A histidine on one of the helices of prefoldin subunit 4, from Drosophilinae, shares its face with a pair of leucines. A histidine ring can both stack and hydrogen-bond, and this one belongs to a site where helices run beside a strand with backbone free to pair. Our binder is a 93-residue minibinder. Every structure and every effect on binding described here is computed, and none is measured.

Target: MALAQQYSNISEEVMEYLFDQKIRERDLIAEKEELKLRMNKIEEHLVLLQNRDDELTCMIAAGNLYQLSTVKLVREGLLASLTASMQPYLKLHRKLLRLQRHIREDHSVLYENLIRTPST

Starting binder: MIKLKLKIKLKKLDTEDDQIKFARALREKIAKLFDVDEDDVFIILMLFKDGKYVLISIPVEDDDDGTPKFYSALVELKKKGDTYELELTLEEN

Structure prediction before any mutation:
């Protein structure tokens, strides 16, 4: 009886599982980094407005409307967008950490099973 | 990274009417470049003492999960004669 055949069968299913978990990890990392890039852009725009008088006017064009607004309102909108992005970012971060822990635990269990599994 | 130069012919950018003309002209050019509805091009035009700036936000695609994606740029306007020029740096994703 071939130990290589038994390991191949177990390894194939387990390896697919571990591969899928690594793909999920990669995708979460990419999603988190994309959101961080968008948040960094919002912060860059806030730096532009950081020392501007609240009463200075801005023109906002959205939809079919053209409106005069103020630096205060634009800054408040950017802060709201940044704040609205923070909770999804933290959720992604916590989800990634849990997945990375799970992957490490699964790797440890697999290693012990491979060492302890006798040939039949 | 893609750099695009846009030119808007407008002698002055002082009055509300000037600002509307500029924003409309810019939105038309961007809408054509990105093949999107002009109404979906979001603009904030900022006329400060130290310079003129425009924030542009454009919807570019939805992900499979329905999360909207936006392409955005913050650029300084530069006046050259009767023309305002700006350079967009397009970041992928």

In the starting model, the binder's second strand pairs with the target's, Ile43 to Ala61 and Leu45 to Met59. Its first helix covers the target's Met59, Tyr66 and Leu68, while its sheet faces the helix carrying that histidine, His45. Each mutant is made from the best design so far, the incumbent, and compared with it.

We begin with Phe42→His + Leu55→Phe. The binder's Phe42, on the second strand, touches the target's Ile60 and Ala62, and Leu55, on the third, touches His45. Here's what the pair is predicted to do: raise affinity. His42 keeps only Ala62, Phe55 stays against His45, and the binder's Ile44 and Met46 now reach His45 too. Closer packing around the histidine may be the reason, though this mutant can't divide the credit. Both mutations carry forward.

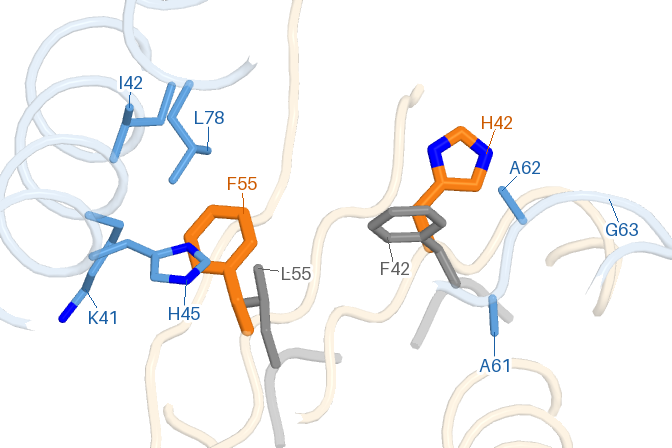
Phe42→His + Leu55→Phe near the target's His45, Ala61 and Ala62, with old side chains in gray, new ones in orange and target residues in blue. Throughout, dashed lines are the polar contacts of just the one model drawn; the text goes by what most predictions agree on, which may be fewer bonds.

Asp50→Glu lengthens a binder loop residue that forms a salt bridge with the target's Arg52. The mutation has a neutral influence on predicted binding. Glu50 makes the same bridge, so the loop seems able to absorb the extra carbon. The incumbent keeps Asp50.

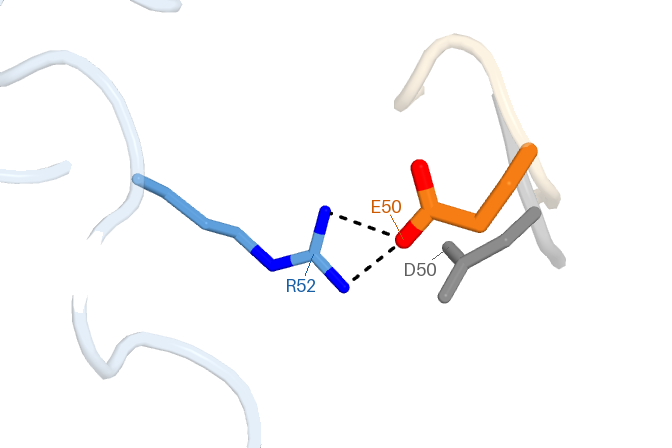
Asp50→Glu beside the target's Arg52.

Pro68→Ile + Phe70→Trp alters the binder's fourth strand, where Pro68 grazes the target's Arg38 and Phe70 rests against it. The prediction is a worse binder. Neither new residue holds a steady contact. The binder's Glu91 and Asn93 pick up Lys41 and Arg38, but its Ile44 loses His45 and Val74. That suggests a shift in how the sheet sits, which either mutation could cause. Both are dropped.

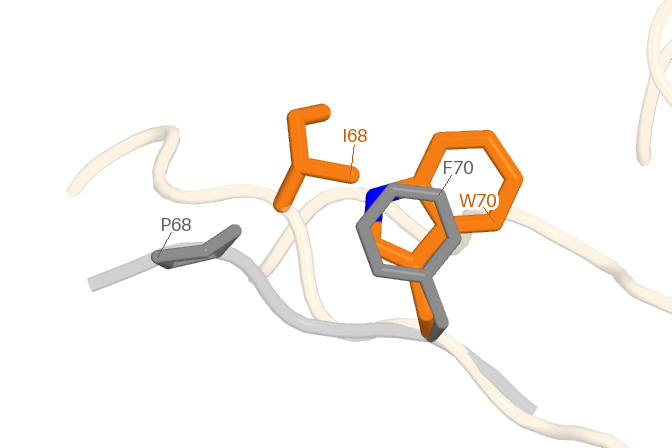
Pro68→Ile + Phe70→Trp, with the old binder laid onto the new pose and no target residue near enough to draw.

Glu91→Trp changes a loop residue near the binder's C-terminus that has no steady contact with the target. With it engineered in, the target is expected to find a far looser partner. No reliable bound arrangement emerges, and there is no lost contact to blame. Perhaps the acid complements the nearby Arg38 and Lys41 from a distance, or the indole is too bulky. Glu91 stays.

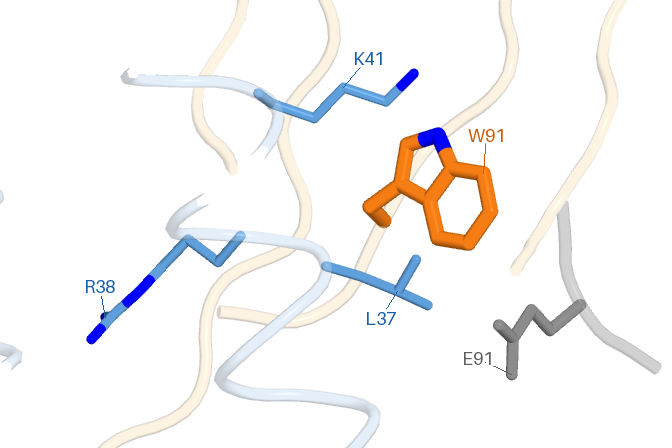
Glu91→Trp laid onto the earlier pose, near the target's Leu37, Arg38 and Lys41.

Phe48→Ile replaces a ring on the binder's second strand that nestles among the target's Leu48, Leu49, Arg52, Leu56 and Val71. Incorporating it sharply reduces predicted affinity, and the model can't place the binder with confidence. Isoleucine is hydrophobic too, but it is shorter and branched, and probably can't span this patch as a flat ring does. Phe48 remains.

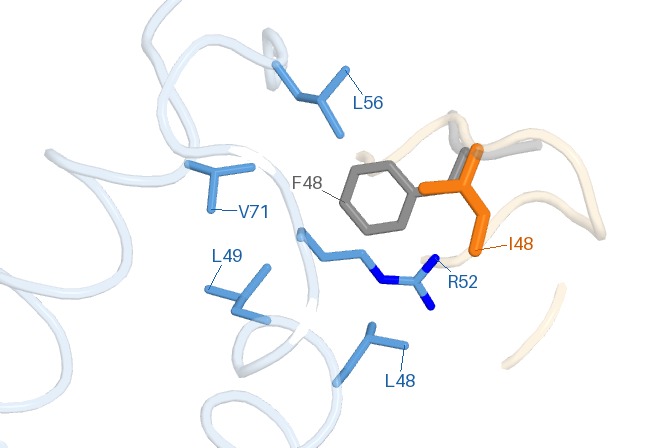
Phe48→Ile laid onto the earlier pose, among the target's Leu48, Leu49, Arg52, Leu56 and Val71.

Arg24→Met + Ile43→Val combines a binder helix residue touching the target's Tyr66 with a strand residue whose backbone bonds to Ala61. Computed binding goes down steeply. Both interactions survive, yet the neighboring Ile44 loses the target's His45 and Val74. A smaller side chain at 43 might change how the strand is supported, but two things have changed at once. The pair is discarded.

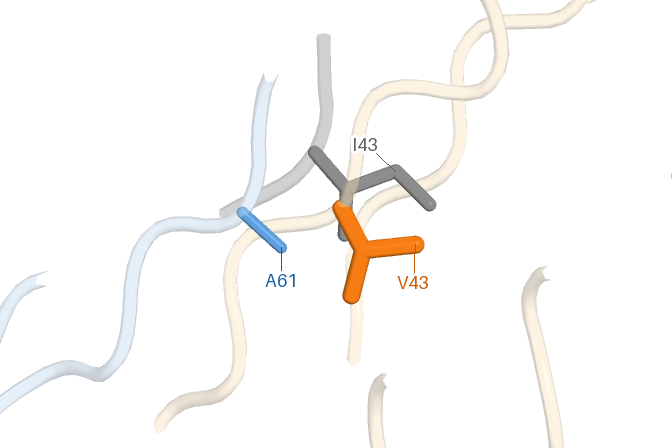
Ile43→Val, one of the two mutations, beside the target's Ala61.

Now comes Arg24→Met alone, at that same contact with Tyr66. Predicted affinity is about unchanged, and the incumbent stands. Methionine leans on the ring as arginine did, so the charge looks dispensable. The previous loss therefore points to Ile43→Val, alone or in combination with Met24.

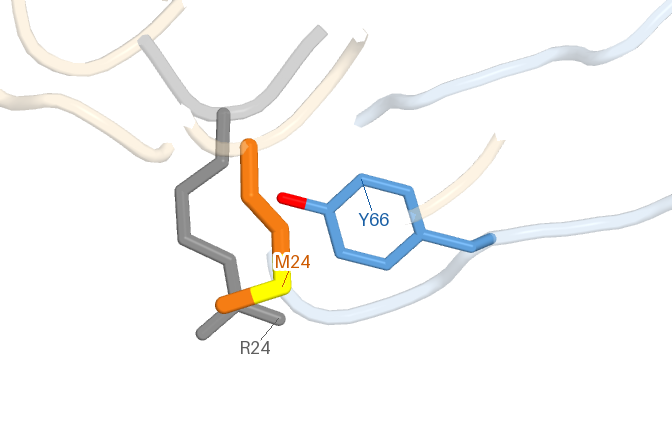
Arg24→Met against the target's Tyr66.

Arg27→Tyr + Asp50→Tyr swaps two charged binder residues for rings. Arg27, on the helix, touches the target's Ala61, Ala62 and Tyr66, and hydrogen-bonds to Tyr66 and the Gly63 backbone. Asp50 holds the bridge to Arg52. The pair strongly disfavors binding in the prediction and yields no dependable complex. Tyrosine can reproduce neither arginine's fan of hydrogen-bond donors nor aspartate's charge, so either loss could be responsible. Neither mutation is kept.

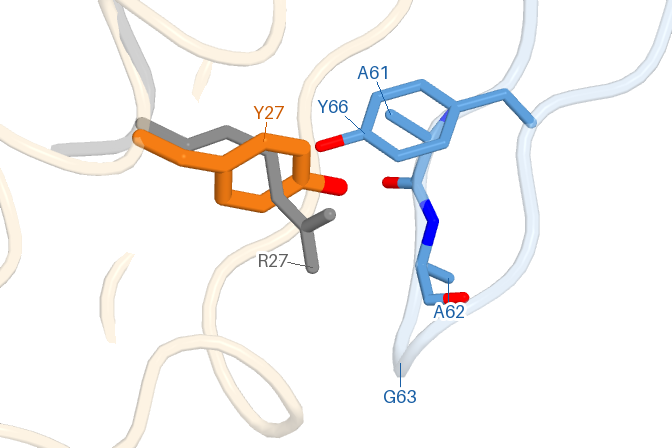
Arg27→Tyr, one of the two mutations, laid onto the earlier pose near the target's Ala61, Ala62, Gly63 and Tyr66.

Gln19→Phe enlarges a binder helix residue that rests on the target's Met59. The forecast is a much worse binder. The ring reaches Met59, Ile60, Ala61 and Tyr66, and the binder's Leu47 gains a backbone bond to Thr57. However, Arg27 stops packing against Tyr66, and Ile44 and Met46 both leave His45. The ring seems to win its contacts by displacing others, and Gln19 stays.

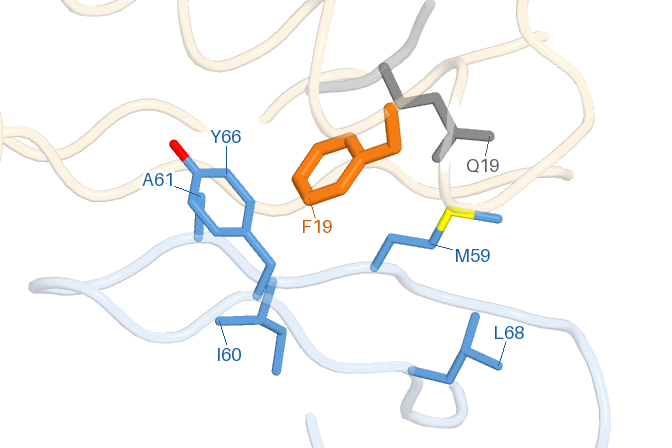
Gln19→Phe among the target's Met59, Ile60, Ala61, Tyr66 and Leu68.

Lys69→Phe is on the binder's fourth strand, where the lysine lies against the target's Glu34 without a salt bridge. The target is predicted to find this mutant a tighter partner. Phe69 touches the same glutamate and nothing else changes, so the contacts don't explain the gain. A nonpolar side chain may simply lie better along Glu34's carbon stem. Phe69 joins the incumbent.

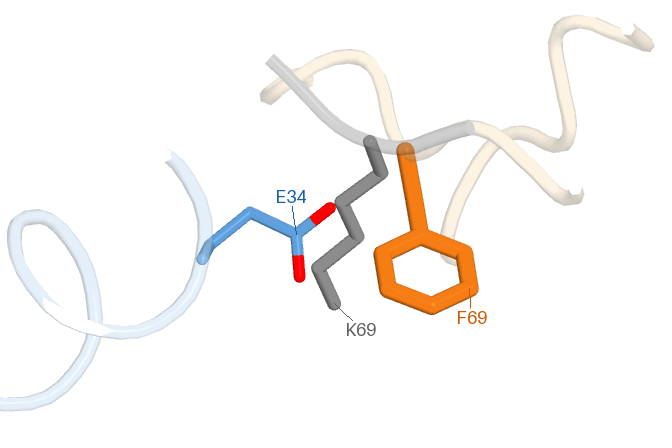
Lys69→Phe beside the target's Glu34, with the old binder laid onto the new pose.

Phe48→Tyr adds a hydroxyl to the binder ring that sits among the target's leucines, Arg52 and Val71. Incorporating it cuts expected affinity drastically, leaving no trustworthy docking. The hydroxyl may not fit, or may be buried without a hydrogen-bond partner. Aromaticity alone seems insufficient, and phenylalanine is retained.

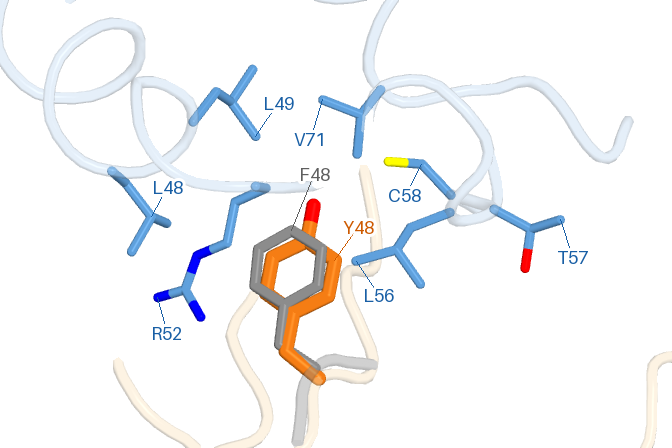
Phe48→Tyr amid the target's Leu48, Leu49, Arg52, Leu56 and Val71.

Phe48→Asp puts a short acid into the same patch, where the ring touches Arg52 as well as the hydrophobic residues. Modelled binding falls a long way. Asp48 touches only Leu56 and makes no bridge to Arg52, while the binder's Glu16, Arg27 and Ile44 lose Leu68, Ala62 and Val74, respectively. Trading nonpolar cover for a charge apparently unsettles distant contacts too. The mutant is set aside.

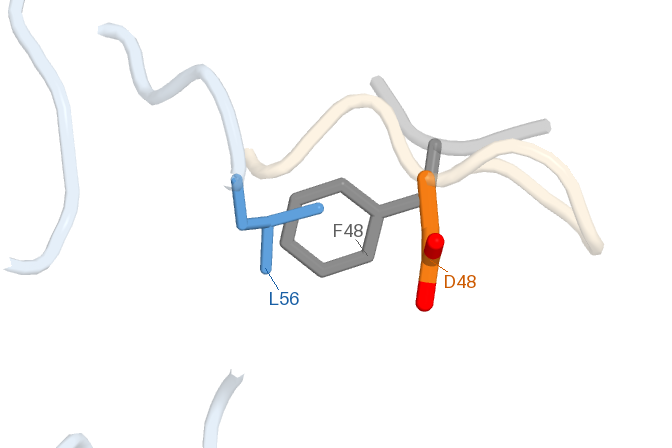
Phe48→Asp near the target's Leu56, with the old binder laid onto the new pose.

Phe55→Leu restores the binder's original residue opposite the target's His45, leaving His42 and Phe69 in place. The reversal greatly lowers predicted affinity. Leucine still touches the histidine, and the binder's Leu74 trades Glu44 for His45, but Met46 loses its hold there. This isolates Phe55 as valuable in the incumbent, probably because its broad ring suits the histidine. It stays.

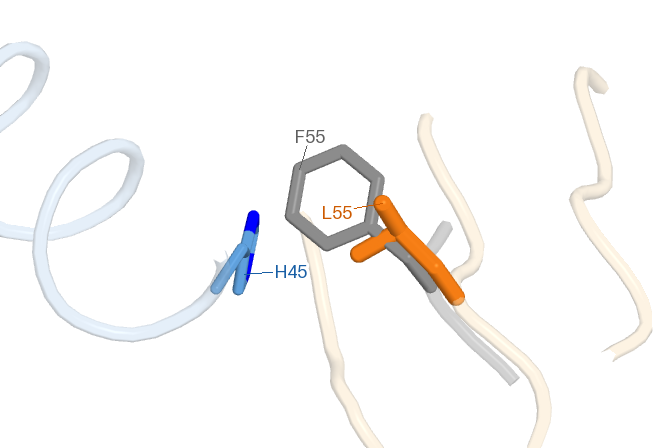
Phe55→Leu against the target's His45.

Gln19→Tyr returns to the binder's helix contact with the target's Met59. It is computed to disfavor binding heavily, with no convincing placement of the binder. Since phenylalanine also fares badly here, bulk is a likelier culprit than the hydroxyl. The incumbent is unchanged.

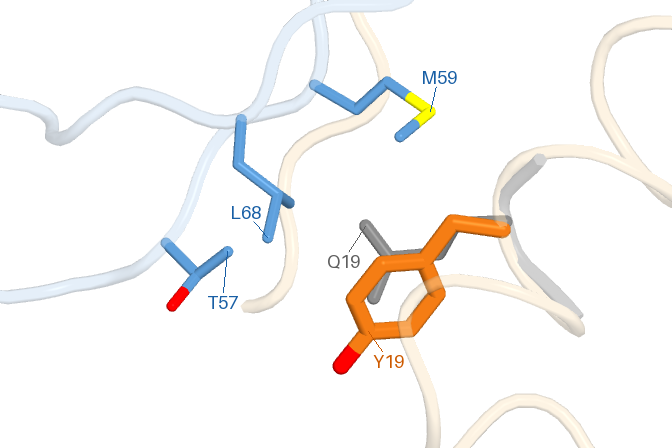
Gln19→Tyr near the target's Thr57, Met59 and Leu68.

Asp50→Asn keeps the shape of the binder residue that bridges to the target's Arg52 but removes its charge. This is probably a much worse binder, as the model finds no secure way to dock it. With glutamate tolerated and asparagine not, negative charge appears to matter more than length. Asp50 is kept.

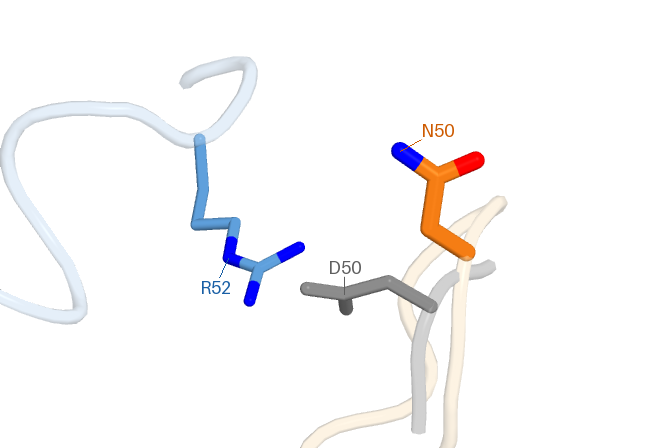
Asp50→Asn beside the target's Arg52.

Met46→Tyr sits on the binder's second strand, where methionine touches the target's His45, Leu48 and Cys58. The target should find it a tighter partner, by the prediction. Tyr46 keeps those contacts, adds Leu49 and hydrogen-bonds to His45. The binder's Ile44 gains Cys58, Ser72 gains a backbone bond to Lys41, and Leu74 moves from Glu44 to His45, though Arg24 and Leu45 stop packing against Tyr66 and Met59. Tyrosine likely suits this spot by offering a ring to the leucines and a hydroxyl to the histidine. It enters the incumbent.

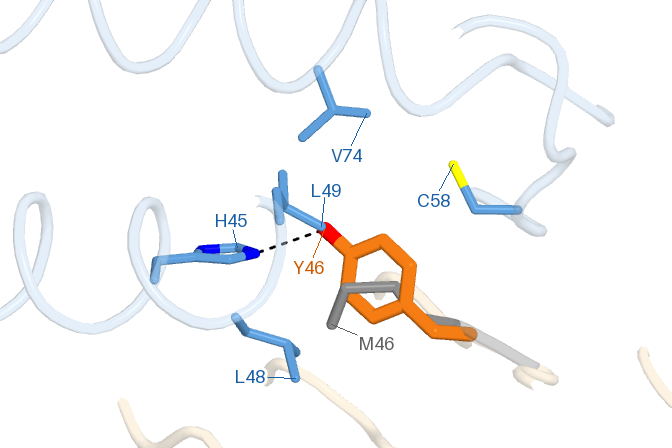
Met46→Tyr among the target's His45, Leu48, Leu49, Cys58 and Val74.

Phe48→Ala trims the binder's ring, still lodged between the target's leucines, Arg52 and Val71, to a methyl group. Incorporating it reduces predicted affinity severely. Alanine only brushes Arg52 and Leu56, and the binder's Ser72 loses its bond to Lys41. Tyr46 extends to Val71 but apparently can't make up for the vacated space. Phe48 holds its place.

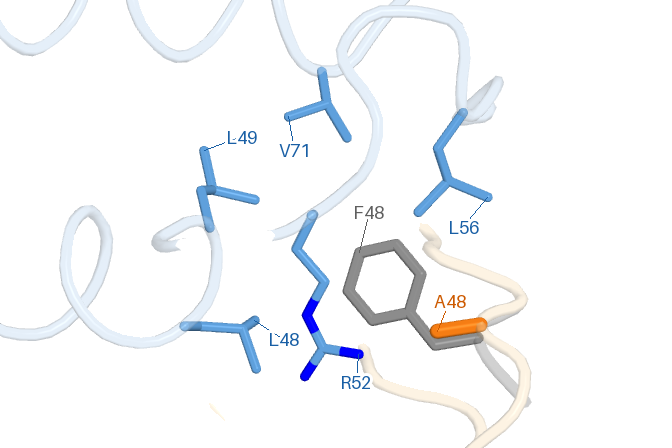
Phe48→Ala facing the target's Leu48, Leu49, Arg52, Leu56 and Val71.

Leu74→Thr puts a smaller, more polar residue on the binder's fourth strand, where leucine touches the target's His45 and Leu48. Predicted binding stays about where it was. Thr74 keeps only Leu48, the Ser72 bond to Lys41 goes, and Arg24 regains Tyr66. With Tyr46 and Phe55 already covering His45, leucine may add little. The incumbent keeps it nonetheless.

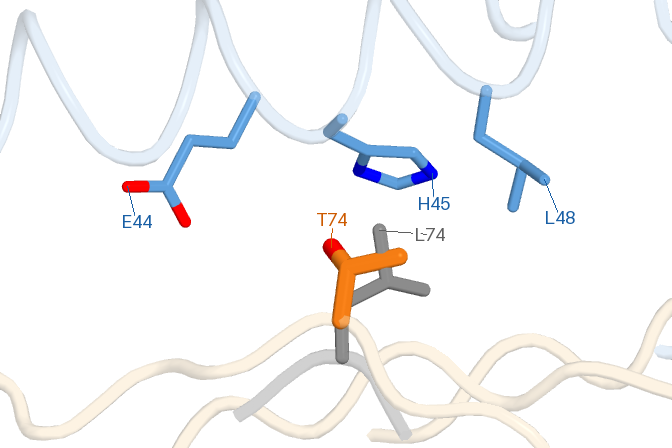
Leu74→Thr near the target's Glu44, His45 and Leu48.

Phe69→Met exchanges the binder ring lying against the target's Glu34 for a flexible nonpolar chain. It leaves modelled affinity essentially unchanged. Met69 touches Glu34 too, and the binder's Arg24 again meets Tyr66. The earlier gain over lysine may thus reflect nonpolar character more than ring shape. Phe69 stays.

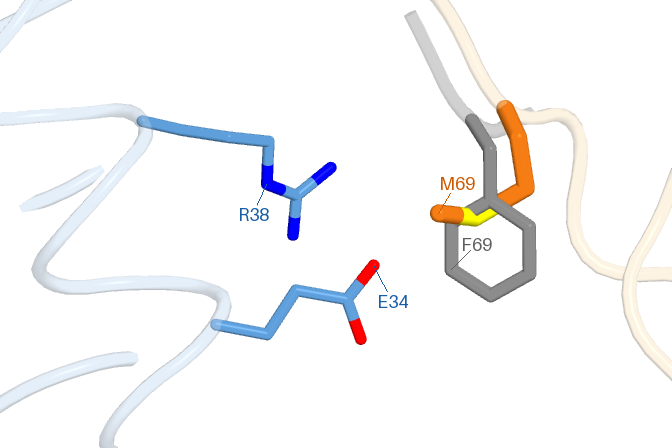
Phe69→Met near the target's Glu34 and Arg38.

The best design overall carries Phe42→His + Met46→Tyr + Leu55→Phe + Lys69→Phe. It is predicted to bind far better than the starting design, with a confidently modelled interface.

Final binder: MIKLKLKIKLKKLDTEDDQIKFARALREKIAKLFDVDEDDVHIILYLFKDGKYVFISIPVEDDDDGTPFFYSALVELKKKGDTYELELTLEEN

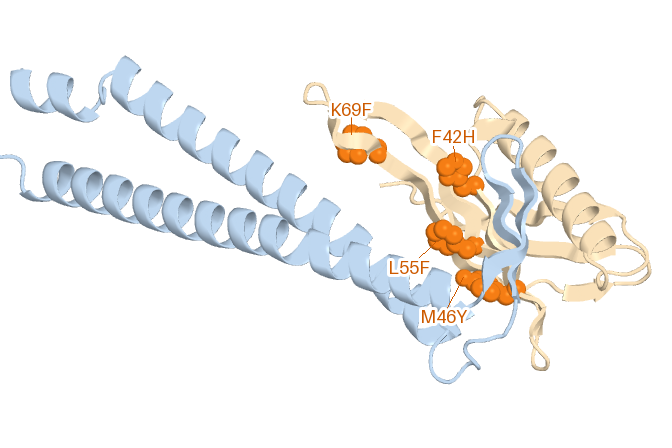
The whole final complex, with the target in pale blue, the binder in pale orange and the side chains that differ from the start as orange spheres.

So what does this target want? The predictions favor a binder that pairs a strand with the target's Met59 and Ala61 and sets fitted rings against the neighboring helix. That means phenylalanine at binder position 48 for the patch around Leu49, Leu56 and Val71, tyrosine at 46 to hydrogen-bond with His45, and phenylalanine at 55 beside that histidine. They also favor an acid at 50 for the target's Arg52, and phenylalanine or methionine at 69 against Glu34. The binder's Arg27 and Ile43 are worth preserving, although they were only changed alongside other residues, and His42's own contribution is likewise unresolved. Positions 24 and 74 tolerate the substitutions tried.

The predictions argue against smaller, charged or hydroxyl-bearing replacements at 48, a neutral residue at 50, leucine at 55, bulky rings in place of Gln19, tryptophan at 91, and isoleucine at 68 together with tryptophan at 70. In these models, a larger side chain seems to help only where it fits without displacing the contacts around it.